# Reshaping an antibody against a SUKH-3 immunity protein

The starting design is an antibody Fv, a pair of heavy-chain and light-chain variable domains, seated against a helix and the adjoining loop of a SUKH-3 immunity protein from Actinomycetes. All structures and outcomes here are predictions from a structural model, unverified by measurement.

Target sequence: MDRYELRAALLAAGVSPDAFQLADAHEYQPVPPDFWFLRPGDGGWEIGPYERGRYRRWRWYATEAEATAALFHILAEHPAP

Starting design: VH: QVQLQESGPGLVKPSETLSLTCTVSGFSIRSIVVHWVRQAPGKGLEWLGVIEYQGYAVYNTPFTSRLTISVDTSKNQFSLKLSSVTAADTAVYYCARGERGSFSHWGQGTLVTVSS VL: EIVLTQSPDFQSVTPKEKVTITCRASQSVSNNLHWYQQKPDQSPKLLIKHTSELVSGIPSRFSGSGSGTDFTLTINSLEAEDAATYYCQQLNGALWTFGQGTKLEIK

A model of the two together, with the target as the first chain:
């Protein structure tokens, strides 16, 4: 699954478009106060929370497919209210 | 508190475009996603597609060539257009809020009849 | 695409009896299977989400169970107001599908 497929899957799952940012596929401005990000970094892909102006790497993956699967699990299978 | 209400013409001629709106109230449209679902008389539910407030939409495969879903954020409205309609498109049309993989809130539905 | 097949299509039922409705998925849907009630001339109403989570305000006589491909909605002591059509629904990727529906009528 790539970032564009993840965007469609998150939308269909009812995840707010303000809850996430996906490099190139879903980049909303101005940035919401809190969201999860997925972006390239260190030759792979990182996911993590953005909270009150700070990006924090939660995990890093060698492939986009691994990163997108992990983020889908966080947002769609265990969403906060 | 969240309410969705469908509106539009109840009668549409074959080959023309069916056009509906869904007005959202009691909640910010930035925080929800809106689905369209229809139900032919005496039949089951059929998912049409989903949209979010930035205008990104996903359509059910059979409808990708005929269906357009859009949003007007200034009016808190989502719209549906289905082109080249036939009698098979006669249905009650619902808009619904999607949440965590299910439909938490539904509009009352509006019947659209396709007839000469 | 995942097809949901409900059983039975129709059932005539007696108040206070236990009623069981099944939903079978053509592929595993994990626990992402939800149940709706629709009374005549009304919108569908969410009863149970994620297989077994009873929605707030829904009577405790409703329950859901199952996993993977086989799911069940149970009404433990049917009331007359439970006469309705019941739908299962799943989400796989970006595609939502419904079962064909099960209509319950009072004898």
């Amino acid at each position: 699954m790539d970032r564009y497929e993840l965007r469609a899957a998150l939308l269909a799952a009812g995840v707010s478009p303000d809850a996430f940012q996906l490099a190139d596929a879903h980049e909303y401005q101005p940035v919401p106060p809190d969201f999860w990000f997925l972006r390239p970094g260190d030759g792979g892909w990182e996911i993590g929370p953005y909270e009150r102006g700070r990006y924090r790497r939660w995990r890093w993956y060698a492939t986009e497919a691994e990163a997108t699967a992990a983020l889908f699990h966080i947002l769609a299978e265990h969403p906060a209210p | 508190q969240v309410q969705l209400q469908e509106s539009g013409p109840g009668l549409v001629k074959p080959s023309e475009t069916l056009s509906l709106t869904c007005t959202v109230s009691g909640f910010s449209i930035r925080s929800i996603v809106v689905h369209w679902v229809r139900q032919a008389p005496g039949k089951g539910l059929e998912w049409l597609g989903v949209i979010e407030y930035q205008g990104y939409a996903v359509y059910n495969t059979p409808f990708t060539s005929r269906l357009t879903i859009s949003v007007d954020t200034s009016k808190n409205q989502f719209s549906l257009k289905l082109s080249s309609v036939t009698a098979a498109d006669t249905a009650v049309y619902y808009c619904a809020r999607g949440e965590r993989g299910s439909f938490s809130h539904w509009g009352q539905g509006t019947l659209v009849t396709v007839s000469s | 695409e995942i097809v949901l097949t409900q059983s039975p299509d129709f059932q005539s039922v007696t108040p206070k009896e236990k009623v069981t409705i099944t939903c079978r998925a053509s592929q595993s849907v994990s626990n992402n299977l939800h149940w709706y009630q629709q009374k005549p001339d009304q919108s569908p109403k969410l009863l149970i989400k994620h297989t077994s989570e009873l929605v707030s305000g829904i009577p405790s006589r409703f329950s859901g169970s199952g996993s993977g491909t086989d799911f069940t909605l149970t009404i433990n002591s049917l009331e007359a107001e439970d006469a309705a059509t019941y739908y299962c629904q799943q989400l796989n990727g970006a595609l939502w599908t419904f079962g064909q529906g099960t209509k319950l009528e009072i004898k």

Numbering is sequential along each chain and follows no antibody scheme. Heavy-chain Val33, Val50, Glu52 and Tyr56 gather around target Leu11, while light-chain Leu91, Ala94 and Trp96 between them cover target Ala8, Ala12 and Ala13. Beside this largely nonpolar patch, heavy-chain Arg30 forms a salt bridge with target Asp18.

## Round 1: heavy-chain Arg100→Tyr

Does heavy-chain Arg100→Tyr improve recognition of the target? No, predicted recognition is far worse, and the starting design stays. The arginine, in the third heavy-chain binding loop, makes a backbone hydrogen bond with target Ala13. Tyrosine could do the same in principle, but the variant cannot be placed reliably, so contacts do not explain the loss.

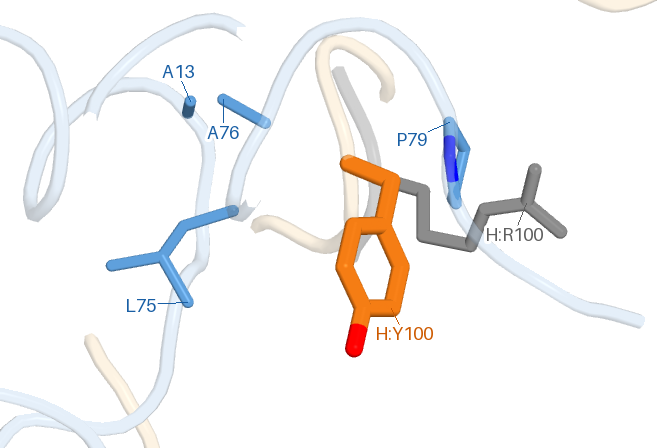
Heavy-chain Arg100→Tyr near target Ala13 and Pro79, with the old side chain gray, the new one orange and target residues blue. The close-ups each come from a single predicted structure, whose polar contacts are dashed; the discussion ignores those that don't recur across predictions.

## Round 2: heavy-chain Arg100→Tyr and Gly101→Met

Is the variant with heavy-chain Arg100→Tyr and Gly101→Met a stronger binder than the starting design? Yes, it is predicted to be stronger, and both mutations are carried forward. Tyr100 trades the backbone bond to target Ala13 for contact with target Pro79, a natural partner for an aromatic ring. Met101 keeps glycine's backbone bond to that same alanine.

Since tyrosine alone fares badly, methionine makes the difference in this pairing, perhaps by restraining a loop that glycine leaves flexible.

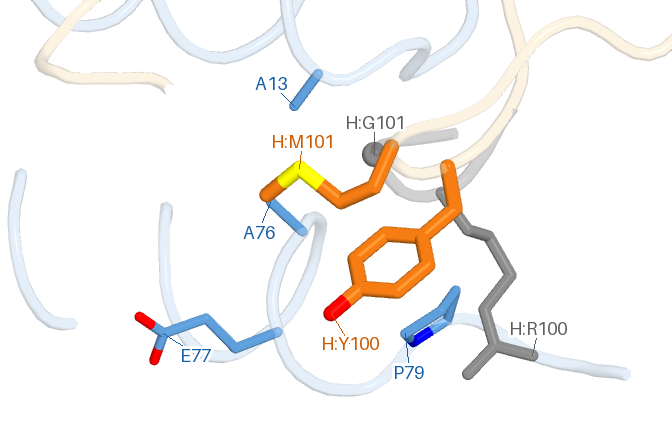
Heavy-chain Arg100→Tyr and Gly101→Met near target Ala13, Ala76 and Pro79.

## Round 3: heavy-chain Arg30→Ile and Tyr100→Trp

Do heavy-chain Arg30→Ile and Tyr100→Trp undermine the best design so far? Yes, predicted binding falls sharply, and both are dropped. Tryptophan retains the contact with target Pro79 and adds target Ala76 and Glu77, but isoleucine only grazes target Pro17 and Asp18. Losing arginine's salt bridge may outweigh the added packing, though neither mutation is tested alone.

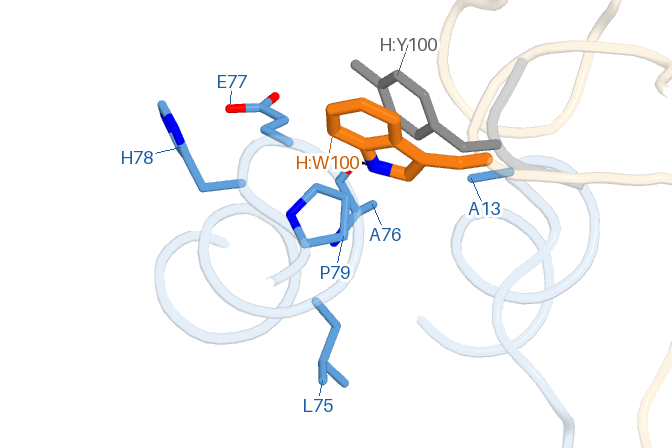
Heavy-chain Tyr100→Trp near target Ala76, Glu77 and Pro79.

## Round 4: heavy-chain Tyr53→Thr and light-chain Gly93→Tyr

Do heavy-chain Tyr53→Thr and light-chain Gly93→Tyr tighten or loosen the modelled complex? They loosen it greatly and are set aside. Beforehand, Tyr53 rests against target Pro17 and Tyr28, and Gly93 just brushes target Ala9. The variant has no dependable pose. Threonine may be too short, or the new tyrosine too bulky.

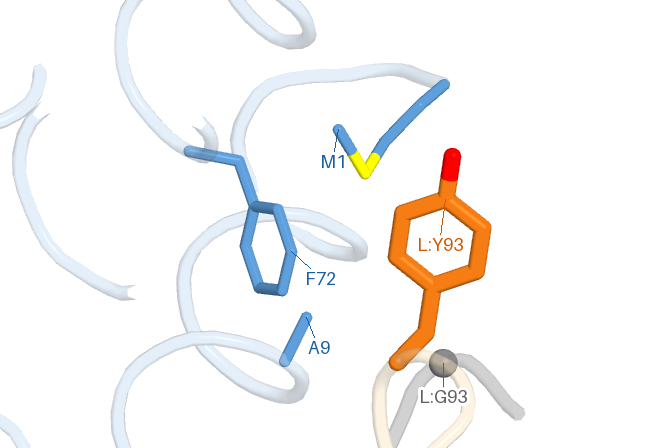
Light-chain Gly93→Tyr near target Met1, Ala9 and Phe72.

## Round 5: heavy-chain Val58→Trp and light-chain Leu91→Ile

Do heavy-chain Val58→Trp and light-chain Leu91→Ile impair binding? Yes, predicted binding is severely impaired, and neither is kept. Val58 lies against target Ala8, and Leu91 against target Ala12 and Ala13. The new contacts are uncertain, but such close packing on a helix may leave little room for a large ring or altered branching.

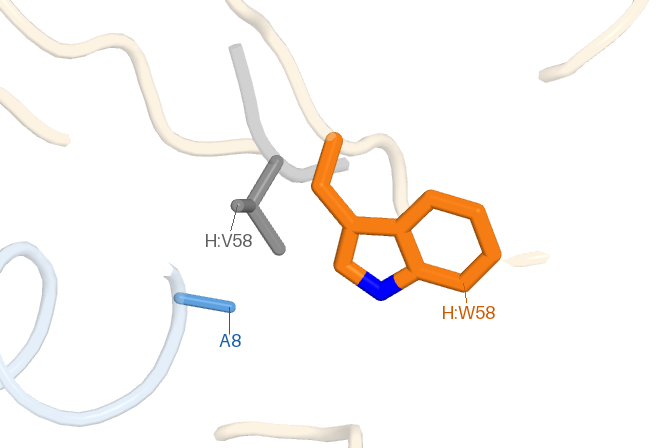
Heavy-chain Val58→Trp, laid onto the earlier design's pose, beside target Ala8.

## Round 6: heavy-chain Ile32→Val and Glu52→Val

Should heavy-chain Ile32→Val with Glu52→Val count as a gain-of-binding variant? No, it loses a great deal of predicted binding and is discarded. Ile32 hardly reaches target Pro17, whereas Glu52 lies against target Leu11, Pro17 and Tyr28 and hydrogen-bonds to that tyrosine. A valine side chain cannot make this bond, which is a plausible cost, although the variant's placement is unresolved.

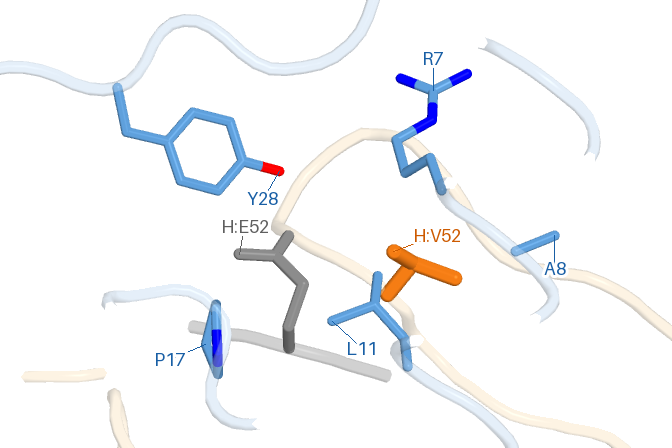
Heavy-chain Glu52→Val, laid onto the earlier design's pose, near target Leu11, Pro17 and Tyr28.

## Round 7: heavy-chain Val33→Ala

Does heavy-chain Val33→Ala improve recognition of the target? No, predicted recognition worsens greatly, so valine stays. It fits against target Leu11 and Gly14, and with alanine the model finds no convincing pose. Removing two methyl groups probably leaves a gap in the nonpolar center of the interface.

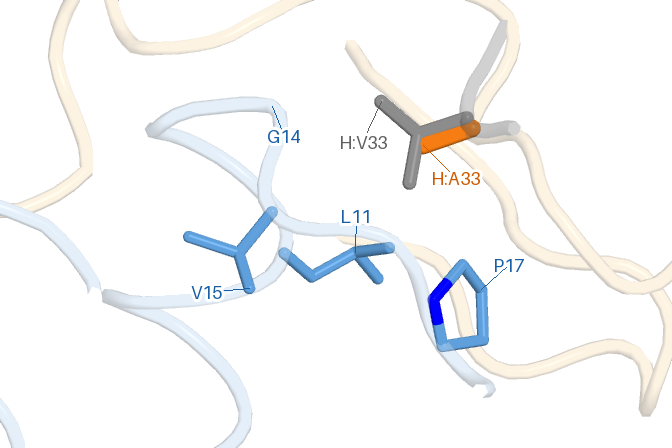
Heavy-chain Val33→Ala near target Leu11 and Gly14.

## Round 8: heavy-chain Tyr53→Glu

Is the heavy-chain Tyr53→Glu variant a stronger binder than the best design so far? No, it is predicted to be far weaker, and tyrosine remains. Its ring meets target Pro17 and Tyr28, while the glutamate variant has no settled placement. Loss of ring packing would fit both this result and round 4, and nearby target Asp18 may also repel the new charge.

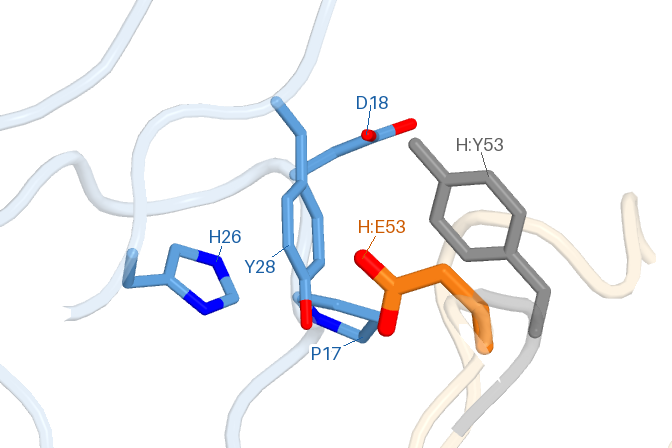
Heavy-chain Tyr53→Glu, laid onto the earlier design's pose, near target Pro17, Asp18 and Tyr28.

## Round 9: heavy-chain Glu52→Asp and Gln54→Leu

Do heavy-chain Glu52→Asp and Gln54→Leu undermine what the design already does well? No, they build on its predicted binding, and both are carried forward. The shorter acid gives up target Tyr28 but forms a salt bridge with target Arg7, still touching target Leu11 and Pro17. Position 54 shifts from target Tyr28 to Pro17, a suitably nonpolar surface for leucine. Either mutation, or both, could supply the gain.

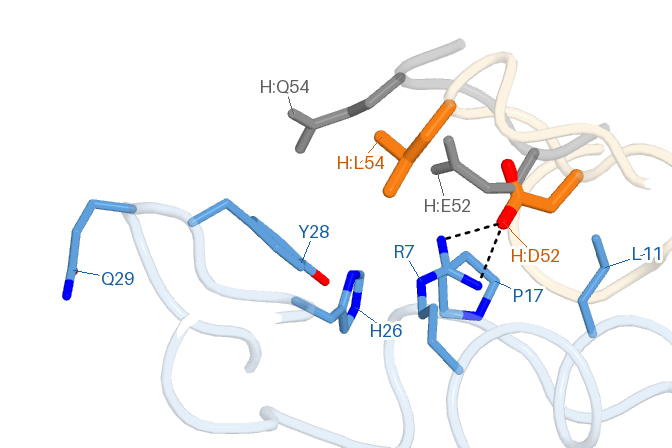
Heavy-chain Glu52→Asp and Gln54→Leu near target Arg7, Leu11, Pro17 and Tyr28.

## Round 10: heavy-chain Tyr56→Phe

Does heavy-chain Tyr56→Phe tighten or loosen the modelled complex? Neither; it holds about as well, and tyrosine is retained. Both rings lie against target Arg7, Ala8 and Leu11, suggesting that the hydroxyl adds little.

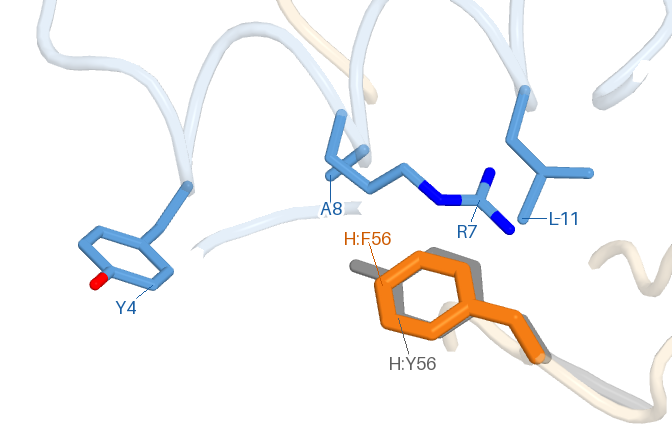
Heavy-chain Tyr56→Phe near target Arg7, Ala8 and Leu11.

## Round 11: heavy-chain Arg30→Leu and Met101→Lys

Do heavy-chain Arg30→Leu and Met101→Lys impair binding? Yes, predicted binding suffers badly, and both are dropped. In the best design so far, Arg30 pairs with target Asp18, and Met101 now nestles against target Ala13 and Phe72. No trustworthy pose emerges for the variant. Removing the salt bridge and bringing a charge to a nonpolar patch could each be costly.

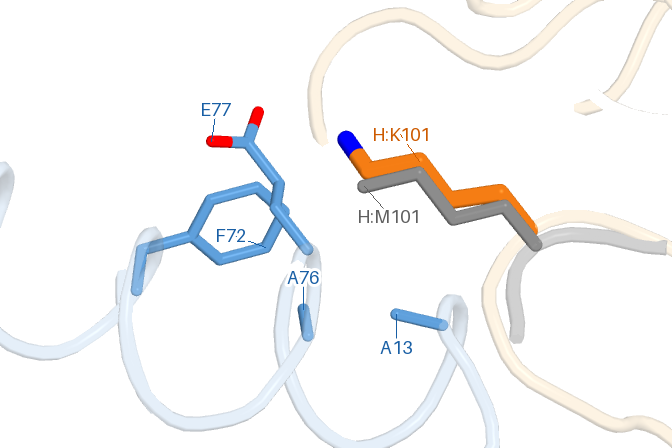
Heavy-chain Met101→Lys, laid onto the earlier design's pose, near target Ala13 and Phe72.

## Round 12: heavy-chain Tyr100→Leu and light-chain Ala94→Arg

Should heavy-chain Tyr100→Leu with light-chain Ala94→Arg count as a gain-of-binding variant? No, the predicted loss is large, and neither is kept. Tyr100 leans on target Pro79 and Ala94 on target Ala8, but their replacements cannot be located with confidence. A long, charged arginine may fit poorly against the helix, though leucine could also contribute.

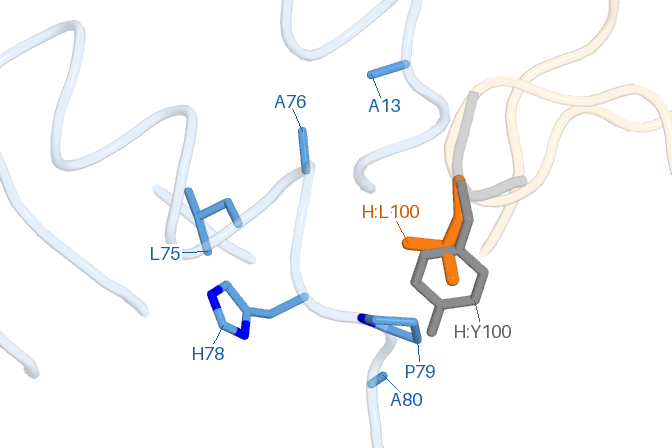
Heavy-chain Tyr100→Leu, laid onto the earlier design's pose, near target Ala13 and Pro79.

## Round 13: light-chain Ala94→Thr

Does light-chain Ala94→Thr improve recognition of the target? Yes, predicted recognition improves, and the mutation is carried forward. Threonine keeps the contact with target Ala8 and extends to target Ala12, one helical turn along, although heavy-chain Val50 loses touch with that residue. A modestly larger side chain seems to fill the space over these small alanines.

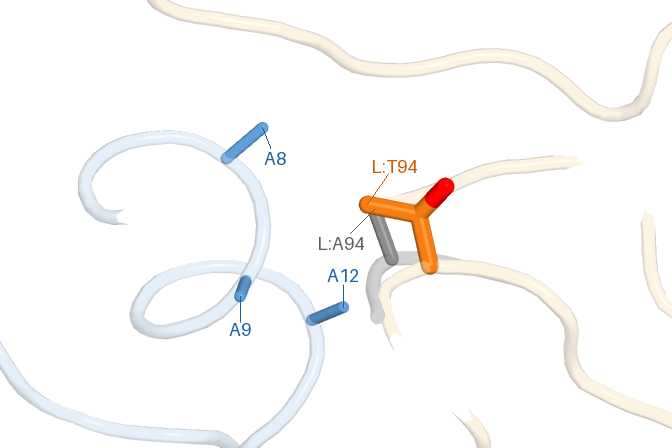
Light-chain Ala94→Thr near target Ala8, Ala9 and Ala12.

## Round 14: heavy-chain Ser31→Leu and Tyr100→Asp

Is the variant with heavy-chain Ser31→Leu and Tyr100→Asp a stronger binder than the best design so far? No, it is predicted to be much weaker and is set aside. Ser31 skims target Ser16, while Tyr100 touches target Pro79 and hydrogen-bonds to the backbone of target Ala13 and Ala80. Without a reliable new pose, crowding by leucine and an unfavorable charge from aspartate both remain possible.

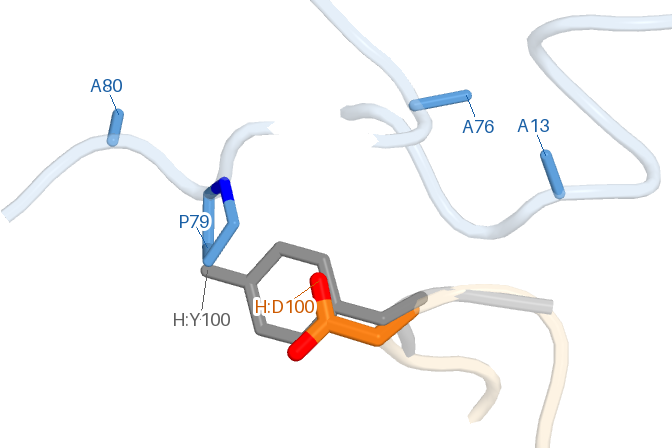
Heavy-chain Tyr100→Asp, laid onto the earlier design's pose, near target Ala13, Pro79 and Ala80.

## Round 15: heavy-chain Leu54→Phe and Tyr100→Pro

Do heavy-chain Leu54→Phe and Tyr100→Pro undermine the best design so far? No, predicted binding keeps pace, but they are not adopted. Phenylalanine meets target Pro17 and Tyr28, as leucine does by now. Proline loses tyrosine's hydrogen bonds and only grazes the target around Ala13 and Pro79, and the salt bridge from heavy-chain Asp52 to target Arg7 also disappears. The contacts do not explain why these losses cost so little.

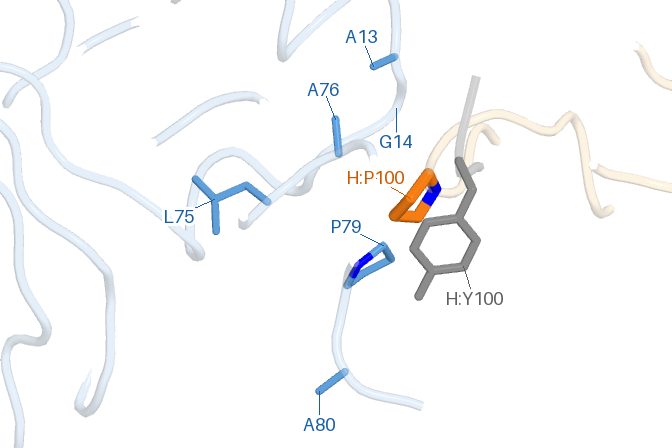
Heavy-chain Tyr100→Pro near target Ala13, Ala76 and Pro79.

## The resulting design and what the target wants

The best design overall comes from round 13, with a confidently modelled interface and far better predicted binding than the start. It carries heavy-chain Glu52→Asp, Gln54→Leu, Arg100→Tyr and Gly101→Met, plus light-chain Ala94→Thr.

Final design: VH: QVQLQESGPGLVKPSETLSLTCTVSGFSIRSIVVHWVRQAPGKGLEWLGVIDYLGYAVYNTPFTSRLTISVDTSKNQFSLKLSSVTAADTAVYYCARGEYMSFSHWGQGTLVTVSS VL: EIVLTQSPDFQSVTPKEKVTITCRASQSVSNNLHWYQQKPDQSPKLLIKHTSELVSGIPSRFSGSGSGTDFTLTINSLEAEDAATYYCQQLNGTLWTFGQGTKLEIK

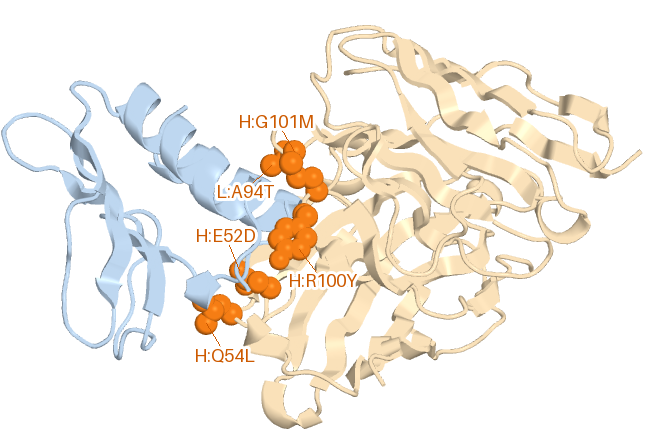
The whole final complex, with the target pale blue, the binder pale orange and side chains that differ from the start as orange spheres.

The predictions favor close, mostly nonpolar packing over target Ala8, Leu11, Ala12 and Ala13. This comes from valines at heavy-chain 33, 50 and 58, tyrosine or phenylalanine at heavy-chain 56, and light-chain Leu91, Thr94 and Trp96. Around that center, they favor heavy-chain Arg30 facing target Asp18, heavy-chain Tyr53 on target Pro17, and heavy-chain Asp52 near target Arg7 together with a hydrophobic residue at heavy-chain 54. Heavy-chain Tyr100 is favored when Met101 accompanies it, though proline serves about as well alongside heavy-chain Phe54.

The predictions argue against shrinking heavy-chain Val33 or putting an acid at heavy-chain 53. Less certainly, because these mutations come in pairs, they discourage removing the charge at heavy-chain 30 or 52, adding bulk at heavy-chain 58 or light-chain 93, and placing a positive charge at heavy-chain 101 or light-chain 94.